# Recognition of a bacterial hemerythrin by a nanobody

The target was a hemerythrin from Comamonadaceae, possibly a single domain of a larger protein. Its site was largely helical, with hydrophobic and charged side chains lying close together. All structures and binding outcomes described here were predicted by computation, and none came from an experiment.

Target sequence: MAHQSLQIIRDEHKTLAAMLRALGRMIDRGPGDEPERYFDVMRATLFYIDEFPERQHHPKESLLLFPQLLRVAPQCQEVLQRLEKDHAGSERAVRELQHLLLGWELVGDSRRQTFEDAARHYLDLYLRHMQLEDAEVLPLAEQVLSDADWRALDAAFATNCDPLSGKYPRDPVYDRLFTRIARDAASH

Starting nanobody: QVQLVEYGGGSVQAGGYLRLSCVASGSTVSNLYMGWYRQAPGKERELVASILLDGSTFYADSVKGRFTISRDNAKNTVYLQMNSLKPEDTAVYYCAALDSDGGVKFYWGQGTQVTVSS

Predicted starting complex, target first:
């Protein structure tokens, strides 16, 4: 039987990867003749990342999935340590990007390259992070976690409200954000 | 609605020890997946240790063998015993919890300062 949490995690990773790649294309094209819209979409995207993956997804991995897996598959200690280090760095990095974006918008184009370099670095690291989880952690978890482990994970992840994936209970707080991101990603 | 309060921070010389406590209210620690995070000045907030409902634990490599997380259901408290402290362990330490009931809220304490002087 397929596990609901495993499907949720994979779907969240696919959606976030697509969004991060779209964001990378927006950085490459730049603001063009709609700079206010560009900054709006960038702010909305960084807020989503801070609010959803950083505050909801990562703690469930750190406090539940990773300890469950380490208990039954101690050989994965090094991969899990790498992923925890990535979580720590990701939280700080997204907050730094929000600051750098504000600096570019308010101070001017002298700050653009600093933002773009930091953002490209962050996107690359986060895509590699999800790739490592998808390739090494999730398949192992599927093989080794017990039914009781999966019931706990299914309960924890069933309440994630990721408006971009569309497969989970909607959170009205994020409906306006999702609509803005989807609309602006489609026009670029 | 869970509240978490940390106790036991303070200053200690390198090689010393401290025990942090995280007292929960609004739920029982037997229903919480709990952990300790820390944030040093100018650094990222990182997971230090976590404990599952069955007592299974996870430790960051930087503290493995020196720190021990434990739970006392009777006192509704989770502990972090920190031995062989190093200056690199200087940080604000935060207790964190994830509710096991499907309510899925993630809770933080206010933090307690640990300072390890050389």
């Amino acid at each position: 039987m397929a596990h609901q949490s495993l499907q949720i995690i994979r779907d969240e990773h696919k959606t976030l990867a697509a969004m991060l790649r779209a964001l990378g294309r927006m950085i490459d094209r730049g603001p063009g003749d709609e700079p206010e819209r560009y900054f709006d979409v960038m702010r909305a995207t960084l807020f989503y990342i801070d609010e959803f993956p950083e505050r909801q997804h990562h703690p469930k991995e750190s406090l539940l999935l990773f300890p469950q897996l380490l208990r039954v598959a101690p050989q994965c200690q090094e991969v899990l340590q790498r992923l925890e280090k990535d979580h720590a760095g990701s939280e700080r990095a997204v907050r730094e990007l929000q600051h750098l974006l504000l600096g570019w918008e308010l101070v001017g184009d002298s700050r653009r390259q600093t933002f773009e370099d930091a953002a490209r670095h962050y996107l690359d690291l986060y895509l590699r992070h999800m790739q490592l989880e998808d390739a090494e952690v999730l398949p192992l978890a599927e093989q080794v976690l017990s039914d009781a482990d999966w019931r706990a994970l299914d309960a924890a992840f069933a309440t994630n409200c990721d408006p971009l994936s569309g497969k989970y209970p909607r959170d009205p707080v994020y409906d306006r954000l999702f609509t803005r991101i989807a609309r602006d990603a489609a026009s670029h | 609605q869970v509240q978490l309060v940390e106790y036991g921070g303070g200053s200690v010389q390198a090689g010393g020890y401290l025990r942090l406590s995280c007292v929960a209210s609004g739920s029982t620690v037997s229903n919480l997946y709990m952990g300790w995070y820390r944030q040093a000045p100018g650094k990222e907030r990182e997971l230090v240790a976590s404990i599952l409902l069955d007592g299974s634990t996870f430790y960051a490599d930087s503290v493995k063998g020196r720190f021990t997380i434990s739970r006392d259901n009777a006192k509704n408290t989770v502990y972090l015993q920190m031995n062989s402290l190093k200056p690199e362990d200087t940080a604000v330490y935060y207790c964190a919890a994830l509710d096991s009931d499907g309510g899925v809220k993630f809770y933080w304490g206010q933090g307690t300062q640990v300072t390890v002087s050389s």

Numbering runs sequentially along each chain, without an antibody scheme. On the target, the site took in helical residues from Gln56 to Arg71, Gln77 to Ala93 and Ala152 to Ala156, along with Thr159 in a loop. The starting nanobody met it with all three complementarity-determining regions (CDRs) and part of its framework. Each mutant was made from the running best, initially this starting design, and compared with it.

## 1. Val104→Thr

The Val104→Thr change in CDR3 raised computed binding. Valine had rested against the target's Ala156 and Thr159. Threonine kept the packing on Thr159 and added a hydrogen bond to it through the binder's backbone. The two side chains are similar in shape, so exchanging a methyl for a hydroxyl may have suited the polar end of this helix. The mutant became the running best.

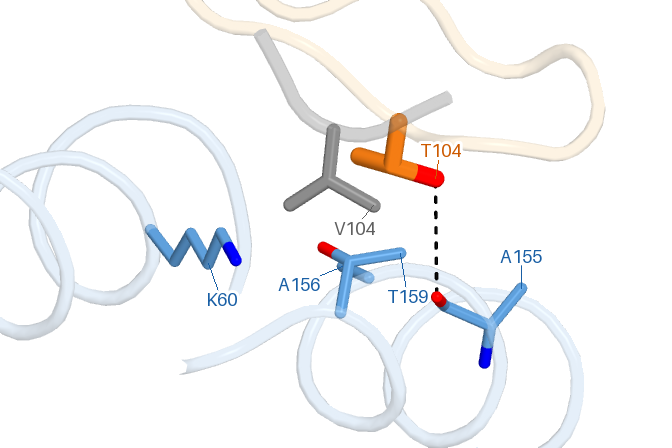
Val104→Thr near target Ala156 and Thr159, with the old side chain in gray, the new one in orange and target residues in blue. In every panel, a dashed line is a polar contact in that particular model; the text counts only contacts that most of the models share.

## 2. Tyr33→Phe + Ala96→Ser

With Tyr33→Phe in CDR1 and Ala96→Ser in CDR3, predicted affinity was much lower. Phe33 still lay on the target's Leu64 and also reached its Ala152. Ser96 grazed target Leu63, where alanine had made no steady contact, and binder Phe106 gained packing on target Lys60. These added contacts did not explain the decline. Either the hydroxyl removed or the one introduced could have been responsible, and both changes were dropped.

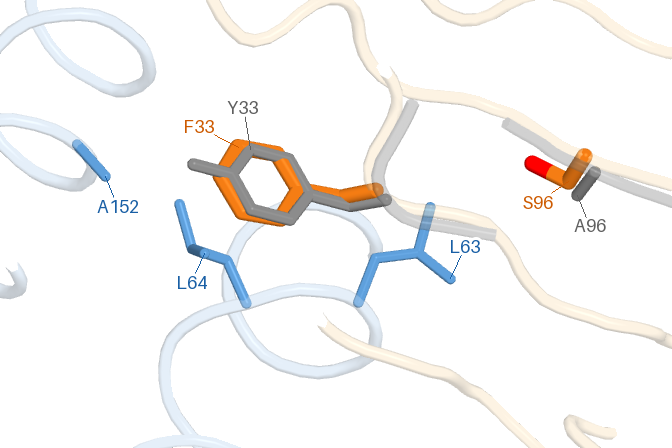
Tyr33→Phe + Ala96→Ser, with target Leu63, Leu64 and Ala152.

## 3. Thr57→Val + Phe58→Gly + Ala96→Leu

This mutant, combining Thr57→Val and Phe58→Gly in CDR2 with Ala96→Leu in CDR3, was far inferior by the score. No reliable complex was predicted. Phe58 had covered the target's Pro67, Leu70, Leu80 and Glu84, whereas Thr57 had only brushed Leu70 and Ala96 had no lasting contact. Stripping the ring from a mostly hydrophobic patch was the likeliest cause, although it was not tested alone. The running best stood.

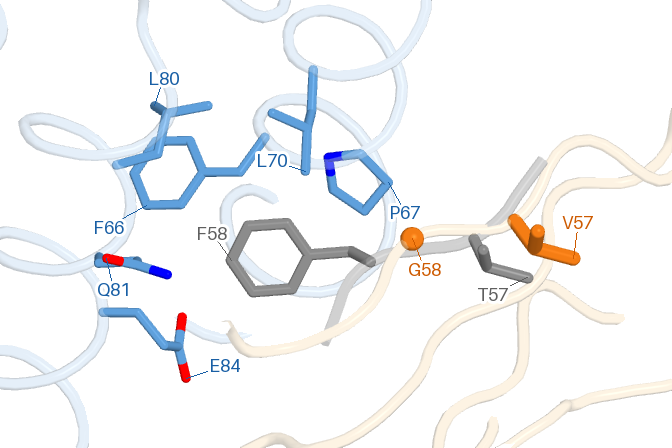
Phe58→Gly and Thr57→Val, with target Pro67, Leu70, Leu80 and Glu84.

## 4. Leu52→Asp

Computed binding fell steeply with Leu52→Asp in CDR2, and the nanobody no longer had a well-defined placement. Leucine had fitted against the target's Leu64, Pro67 and Gln68. Aspartate offers little nonpolar surface and is costly to remove from water, so it was probably a poor partner for leucine and proline, even with target Arg71 nearby. Leu52 was retained.

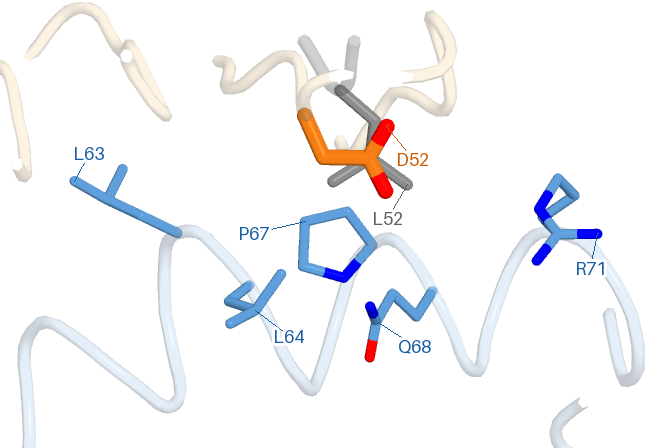
Leu52→Asp, with target Leu64, Pro67, Gln68 and Arg71.

## 5. Ser56→Leu + Phe58→Met + Gly103→Trp

Together, Ser56→Leu and Phe58→Met in CDR2 and Gly103→Trp in CDR3 were expected to reduce affinity sharply. The model gave no dependable binding mode. Ser56 had lain against the target's Arg71, and Gly103 had just reached its Thr159. Larger residues may have crowded either spot, while flexible methionine may have been a poor substitute for the flat Phe58 ring. None of the three was kept.

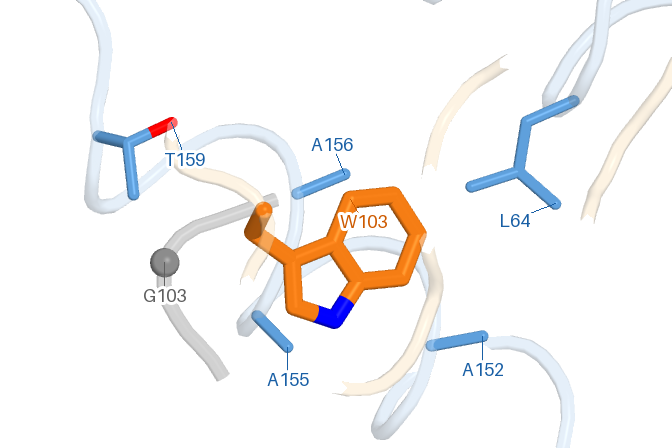
Gly103→Trp laid onto the earlier design's pose, with target Ala155, Ala156 and Thr159.

## 6. Leu52→Val + Ser56→Thr + Ala97→Ser

Leu52→Val + Ser56→Thr in CDR2, with Ala97→Ser in CDR3, gave a far lower predicted affinity. Though each change was conservative, the docking became uncertain. Valine is hydrophobic but shorter than leucine, and may not have spanned the target's Leu64, Pro67 and Gln68. Thr56 added a branch at a position facing target Arg71, and Ser97 added polarity where alanine had skimmed target Leu63. Their effects could not be separated, and the mutant was set aside.

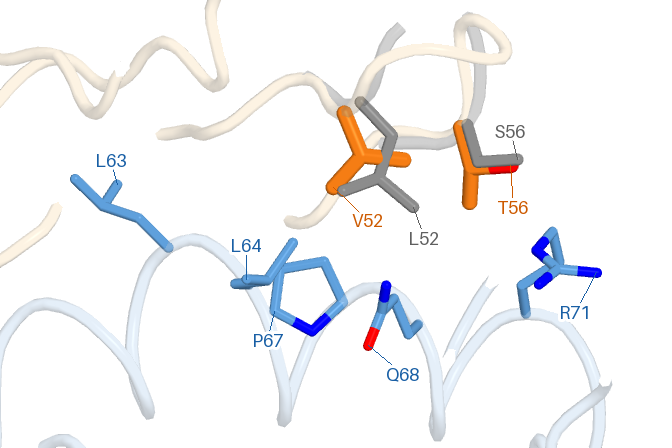
Leu52→Val and Ser56→Thr, with target Leu64, Pro67, Gln68 and Arg71.

## 7. Asp54→Gly + Phe58→Tyr

Two CDR2 changes, Asp54→Gly + Phe58→Tyr, sent computed binding far down. No convincing complex remained. Glycine could not form the salt bridge that Asp54 had made with the target's Arg71, and tyrosine added a hydroxyl to a ring that had packed on target Leu70 and Leu80. Either could plausibly have unsettled CDR2, so the running best kept both original residues.

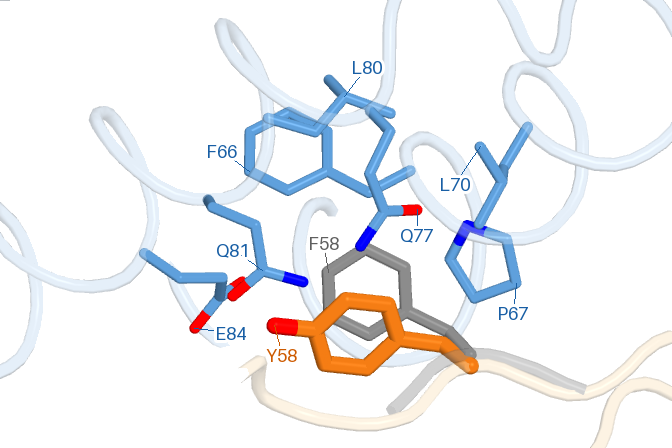
Phe58→Tyr laid onto the earlier design's pose, with target Pro67, Leu70, Leu80 and Glu84.

## 8. Asn31→Thr + Thr104→Ser

The mutant with Asn31→Thr in CDR1 and Thr104→Ser in CDR3 was superior by the score. Position 31 made no steady contact before or after. Ser104 still packed on the target's Thr159, but the backbone hydrogen bond to that residue now came from binder Gly103. Farther away, binder Ser50 gained a hydrogen bond to the backbone of target Ser62, and binder Phe58 reached target Phe66. A smaller residue at 104 may have let the nanobody settle differently, though an indirect effect of Thr31 was also possible. Both changes were carried forward.

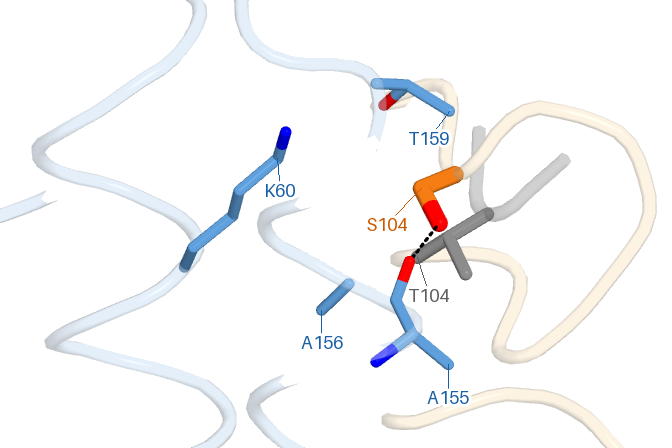
Thr104→Ser, with target Ala155, Ala156 and Thr159.

## 9. Tyr33→Phe + Gly103→Ser + Ser104→Val

Predicted affinity dropped greatly with Tyr33→Phe in CDR1 and Gly103→Ser + Ser104→Val in CDR3. The complex could not be modelled with confidence. Tyr33 had packed on the target's Leu64, while Gly103 and Ser104 had engaged its Thr159. Serine at 103 may have restricted the backbone shape needed for the hydrogen bond, and valine undid the earlier move toward polarity at 104. Phe33 had also appeared in an earlier low-ranking mutant, but never alone. All three changes were discarded.

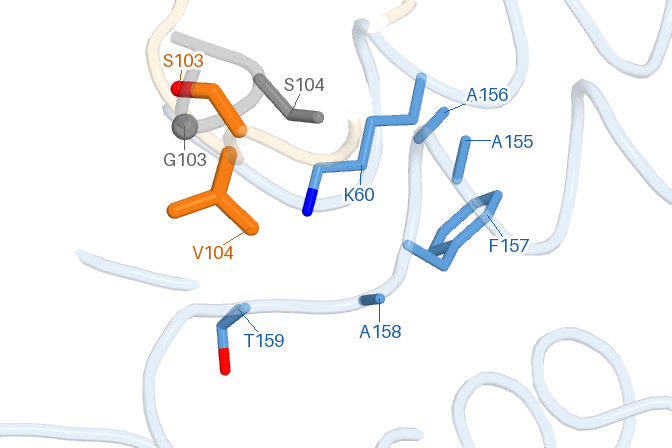
Ser104→Val and Gly103→Ser, with target Ala156, Ala158 and Thr159.

## 10. Asp54→Ser + Ser104→Thr

Asp54→Ser in CDR2, paired with Ser104→Thr in CDR3, was expected to reduce affinity greatly. The binding mode was again unresolved. Threonine at 104 had been compatible with a defined complex beside the target's Thr159, so suspicion fell mainly on position 54. Serine, like glycine before it, lacked the charge to pair with target Arg71. The running best was unchanged.

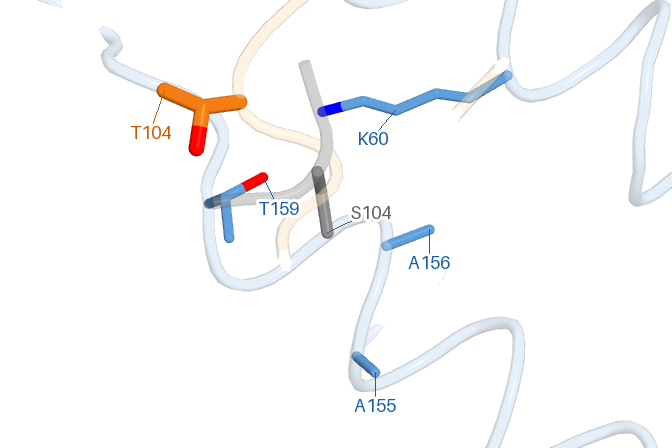
Ser104→Thr, with target Ala155, Ala156 and Thr159.

## 11. Phe106→Tyr

Phe106→Tyr in CDR3 left computed binding about level. Phenylalanine had packed on the target's Pro59 and Leu63. Tyrosine lay on Pro59 and Lys60 instead, and hydrogen-bonded to the backbone of target Gln56. In the framework, Glu44 gained a hydrogen bond to the backbone of target Arg92 but came close to the like charge of target Glu91. Gains and losses apparently balanced, and the change was not adopted at this step.

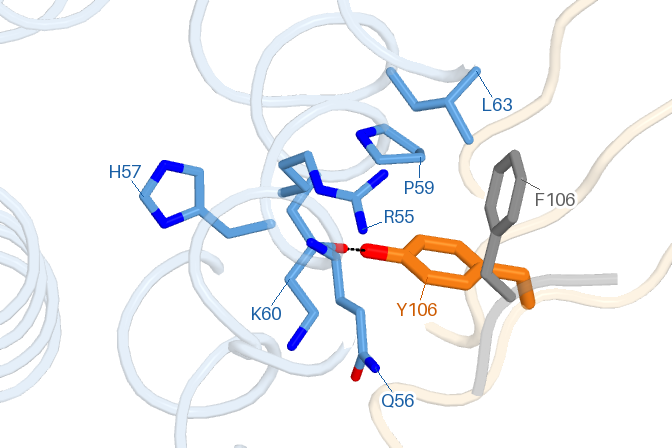
Phe106→Tyr, with target Gln56, Pro59, Lys60 and Leu63.

## 12. Gly35→Glu + Leu52→Tyr + Thr57→Trp

Gly35→Glu in CDR1 with Leu52→Tyr + Thr57→Trp in CDR2 proved markedly inferior by the score. No trustworthy pose emerged. Gly35 had lightly touched the target's Leu63, Leu52 had packed on its Leu64, Pro67 and Gln68, and Thr57 had grazed its Pro67 and Leu70. All three replacements added bulk facing one helical stretch, and glutamate also brought charge toward a leucine. Crowding was a reasonable inference, and the mutant was rejected.

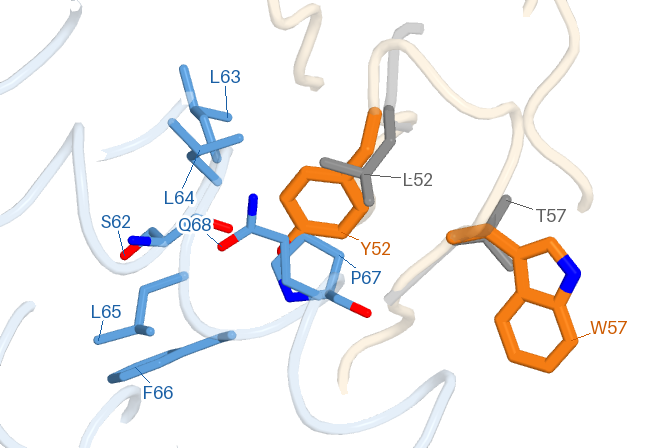
Leu52→Tyr and Thr57→Trp laid onto the earlier design's pose, with target Leu64, Pro67 and Gln68.

## 13. Thr57→Leu + Gly103→Leu

For Thr57→Leu in CDR2 plus Gly103→Leu in CDR3, predicted affinity was far lower. Leu57 only brushed the target's Leu70, and Leu103 made glancing contact with its Thr159 in place of glycine's backbone hydrogen bond. Binder Ser50 lost its hold on target Ser62 and Leu63, and binder Phe58 left target Phe66. The framework gained a salt bridge from Arg45 to target Glu91 and a hydrogen bond from Asp61 to target Gln77. These apparently did not make up for the weakened CDR contacts, and neither leucine was kept.

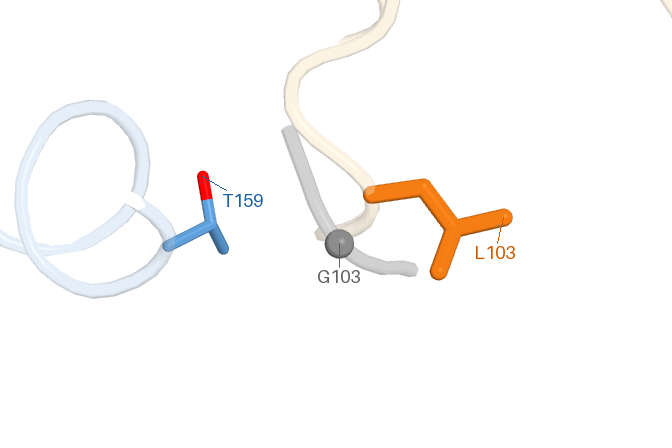
Gly103→Leu, with target Thr159.

## 14. Gly35→Ser

The single CDR1 change Gly35→Ser drove computed binding down steeply, leaving no credible docked structure. Glycine had made only slight contact with the target's Leu63. Since even serine was not accommodated, and glutamate had featured in another poorly ranked mutant, the position probably had no room for a polar side chain. An effect on the nanobody's own packing was also possible. Gly35 stayed.

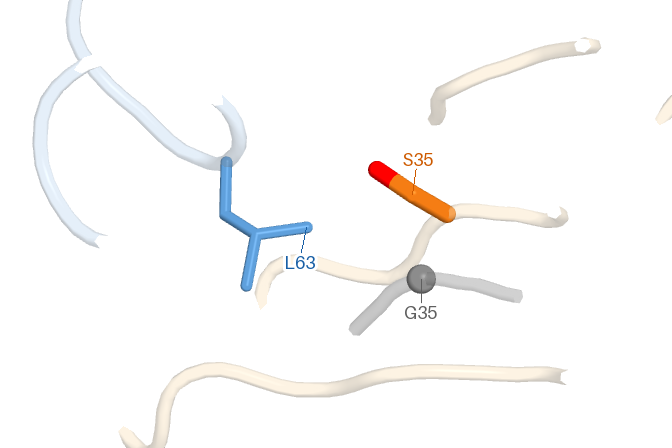
Gly35→Ser, with target Leu63.

## 15. Ser50→Gly

Ser50→Gly in CDR2 was expected to reduce affinity by a wide margin. The prediction no longer settled on a complex. Serine had hydrogen-bonded to the backbone of the target's Ser62 and packed on its Leu63. Glycine could supply neither the hydroxyl nor the side-chain packing, which suggested that this small residue helped position CDR2 on the helix. The running best kept Ser50.

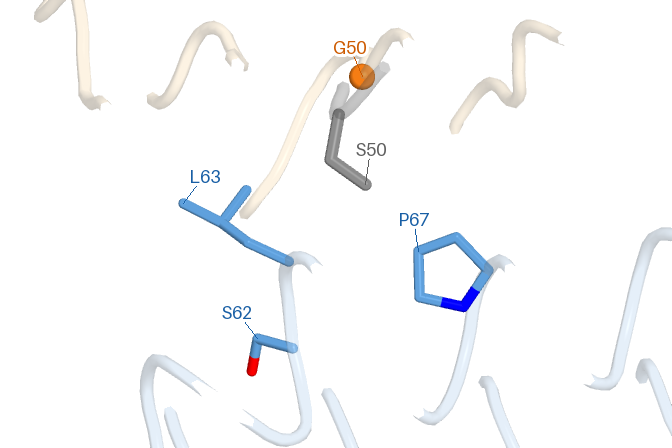
Ser50→Gly, with target Ser62, Leu63 and Pro67.

## 16. Tyr59→Phe + Ser100→Thr + Phe106→Tyr

With Tyr59→Phe in CDR2 and Ser100→Thr + Phe106→Tyr in CDR3, predicted affinity was higher. Phe59 preserved the hydrogen bond to the target's Gln81, which came from the binder's backbone and needed no hydroxyl. Thr100, with its extra methyl, packed on target Ala155 and Ala156, where serine had only grazed Ala155. Tyr106 again bonded to the backbone of target Gln56 and lay on Pro59 and Lys60.

In the framework, Glu44 packed on target Glu91 and bonded to its backbone despite their like charges, while Asp61 lost its backbone hydrogen bond to target Gln81. Tyr106 alone had been neutral, so the gain probably required at least one of the other changes, with Thr100 offering the clearest new packing. This mutant became the running best.

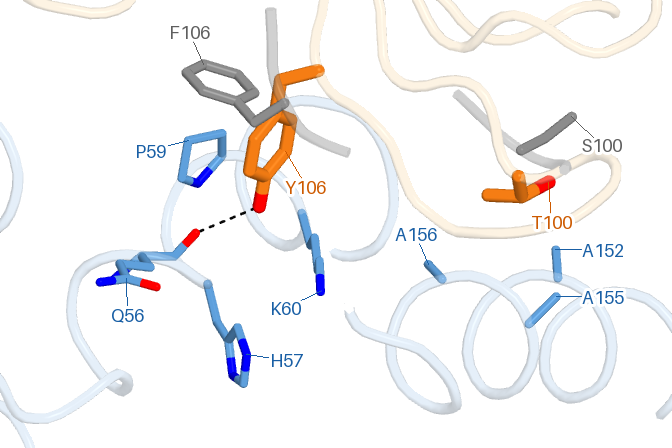
Phe106→Tyr and Ser100→Thr, with target Gln56, Pro59, Lys60, Ala155 and Ala156.

## 17. Gly102→Pro

Gly102→Pro in CDR3 made no appreciable difference to computed binding. Neither residue had a steady contact with the target. The loop seemed to tolerate proline's constrained backbone at this position without benefiting from it, and the change was not taken up.

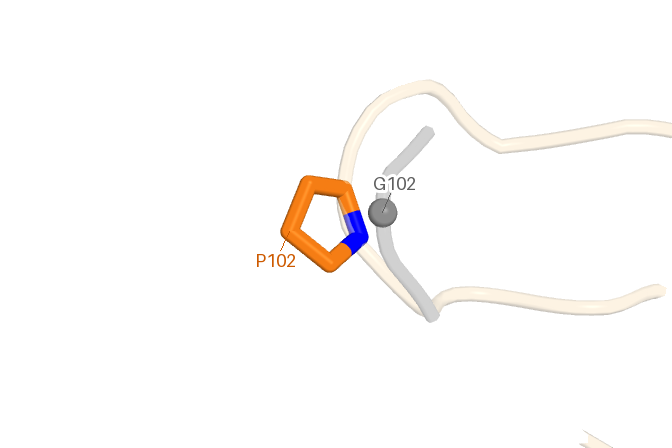
Gly102→Pro, with no target residue close enough to be drawn.

## The final design

The best design overall was mutant 16, which differed from the start by Asn31→Thr + Tyr59→Phe + Ser100→Thr + Val104→Ser + Phe106→Tyr. Its predicted affinity was far higher than that of the starting nanobody, and its interface was modelled with confidence.

Final nanobody: QVQLVEYGGGSVQAGGYLRLSCVASGSTVSTLYMGWYRQAPGKERELVASILLDGSTFFADSVKGRFTISRDNAKNTVYLQMNSLKPEDTAVYYCAALDTDGGSKYYWGQGTQVTVSS

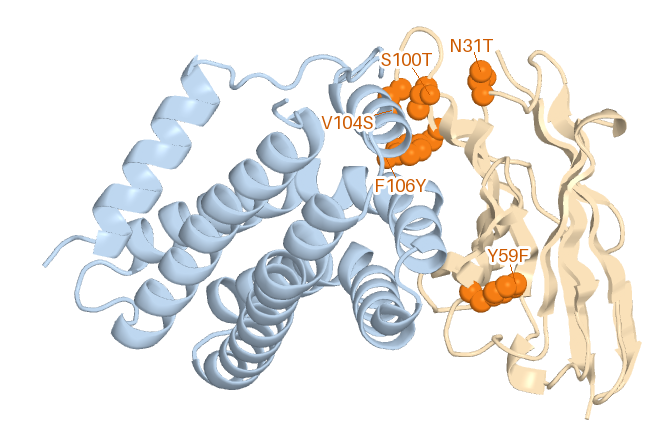
The whole final complex, with the target in pale blue, the binder in pale orange and the side chains that differ from the start as orange spheres.

## What the predictions favored

The predictions favored a closely fitted CDR2 on the target's helical face. Binder Ser50 supplied a small hydrogen-bonding side chain for target Ser62, and Leu52 supplied aliphatic packing on target Leu64 and Pro67. Binder Asp54 paired with target Arg71, and Phe58 covered the patch around target Phe66, Pro67 and Leu80. In CDR1, Tyr33 lay on target Leu63 and Leu64, and position 35 was best left as glycine. The evidence was most direct for positions 35, 50 and 52, each of which was changed alone.

The gains all involved modest changes in CDR3. The favored arrangement had binder Thr100 against target Ala155 and Ala156, glycine at 103, and a small hydroxyl residue at 104, where serine finally bonded to the backbone of target Ala156. Either phenylalanine or tyrosine at 106 suited target Pro59.

The predictions argued against a negative charge at binder position 52, a polar side chain at 35 and loss of the side chain at 50. Less directly, because these changes came in combinations, they also disfavored removing the charge at 54, replacing Tyr33 or Phe58, and adding bulk at 56, 57 or 103.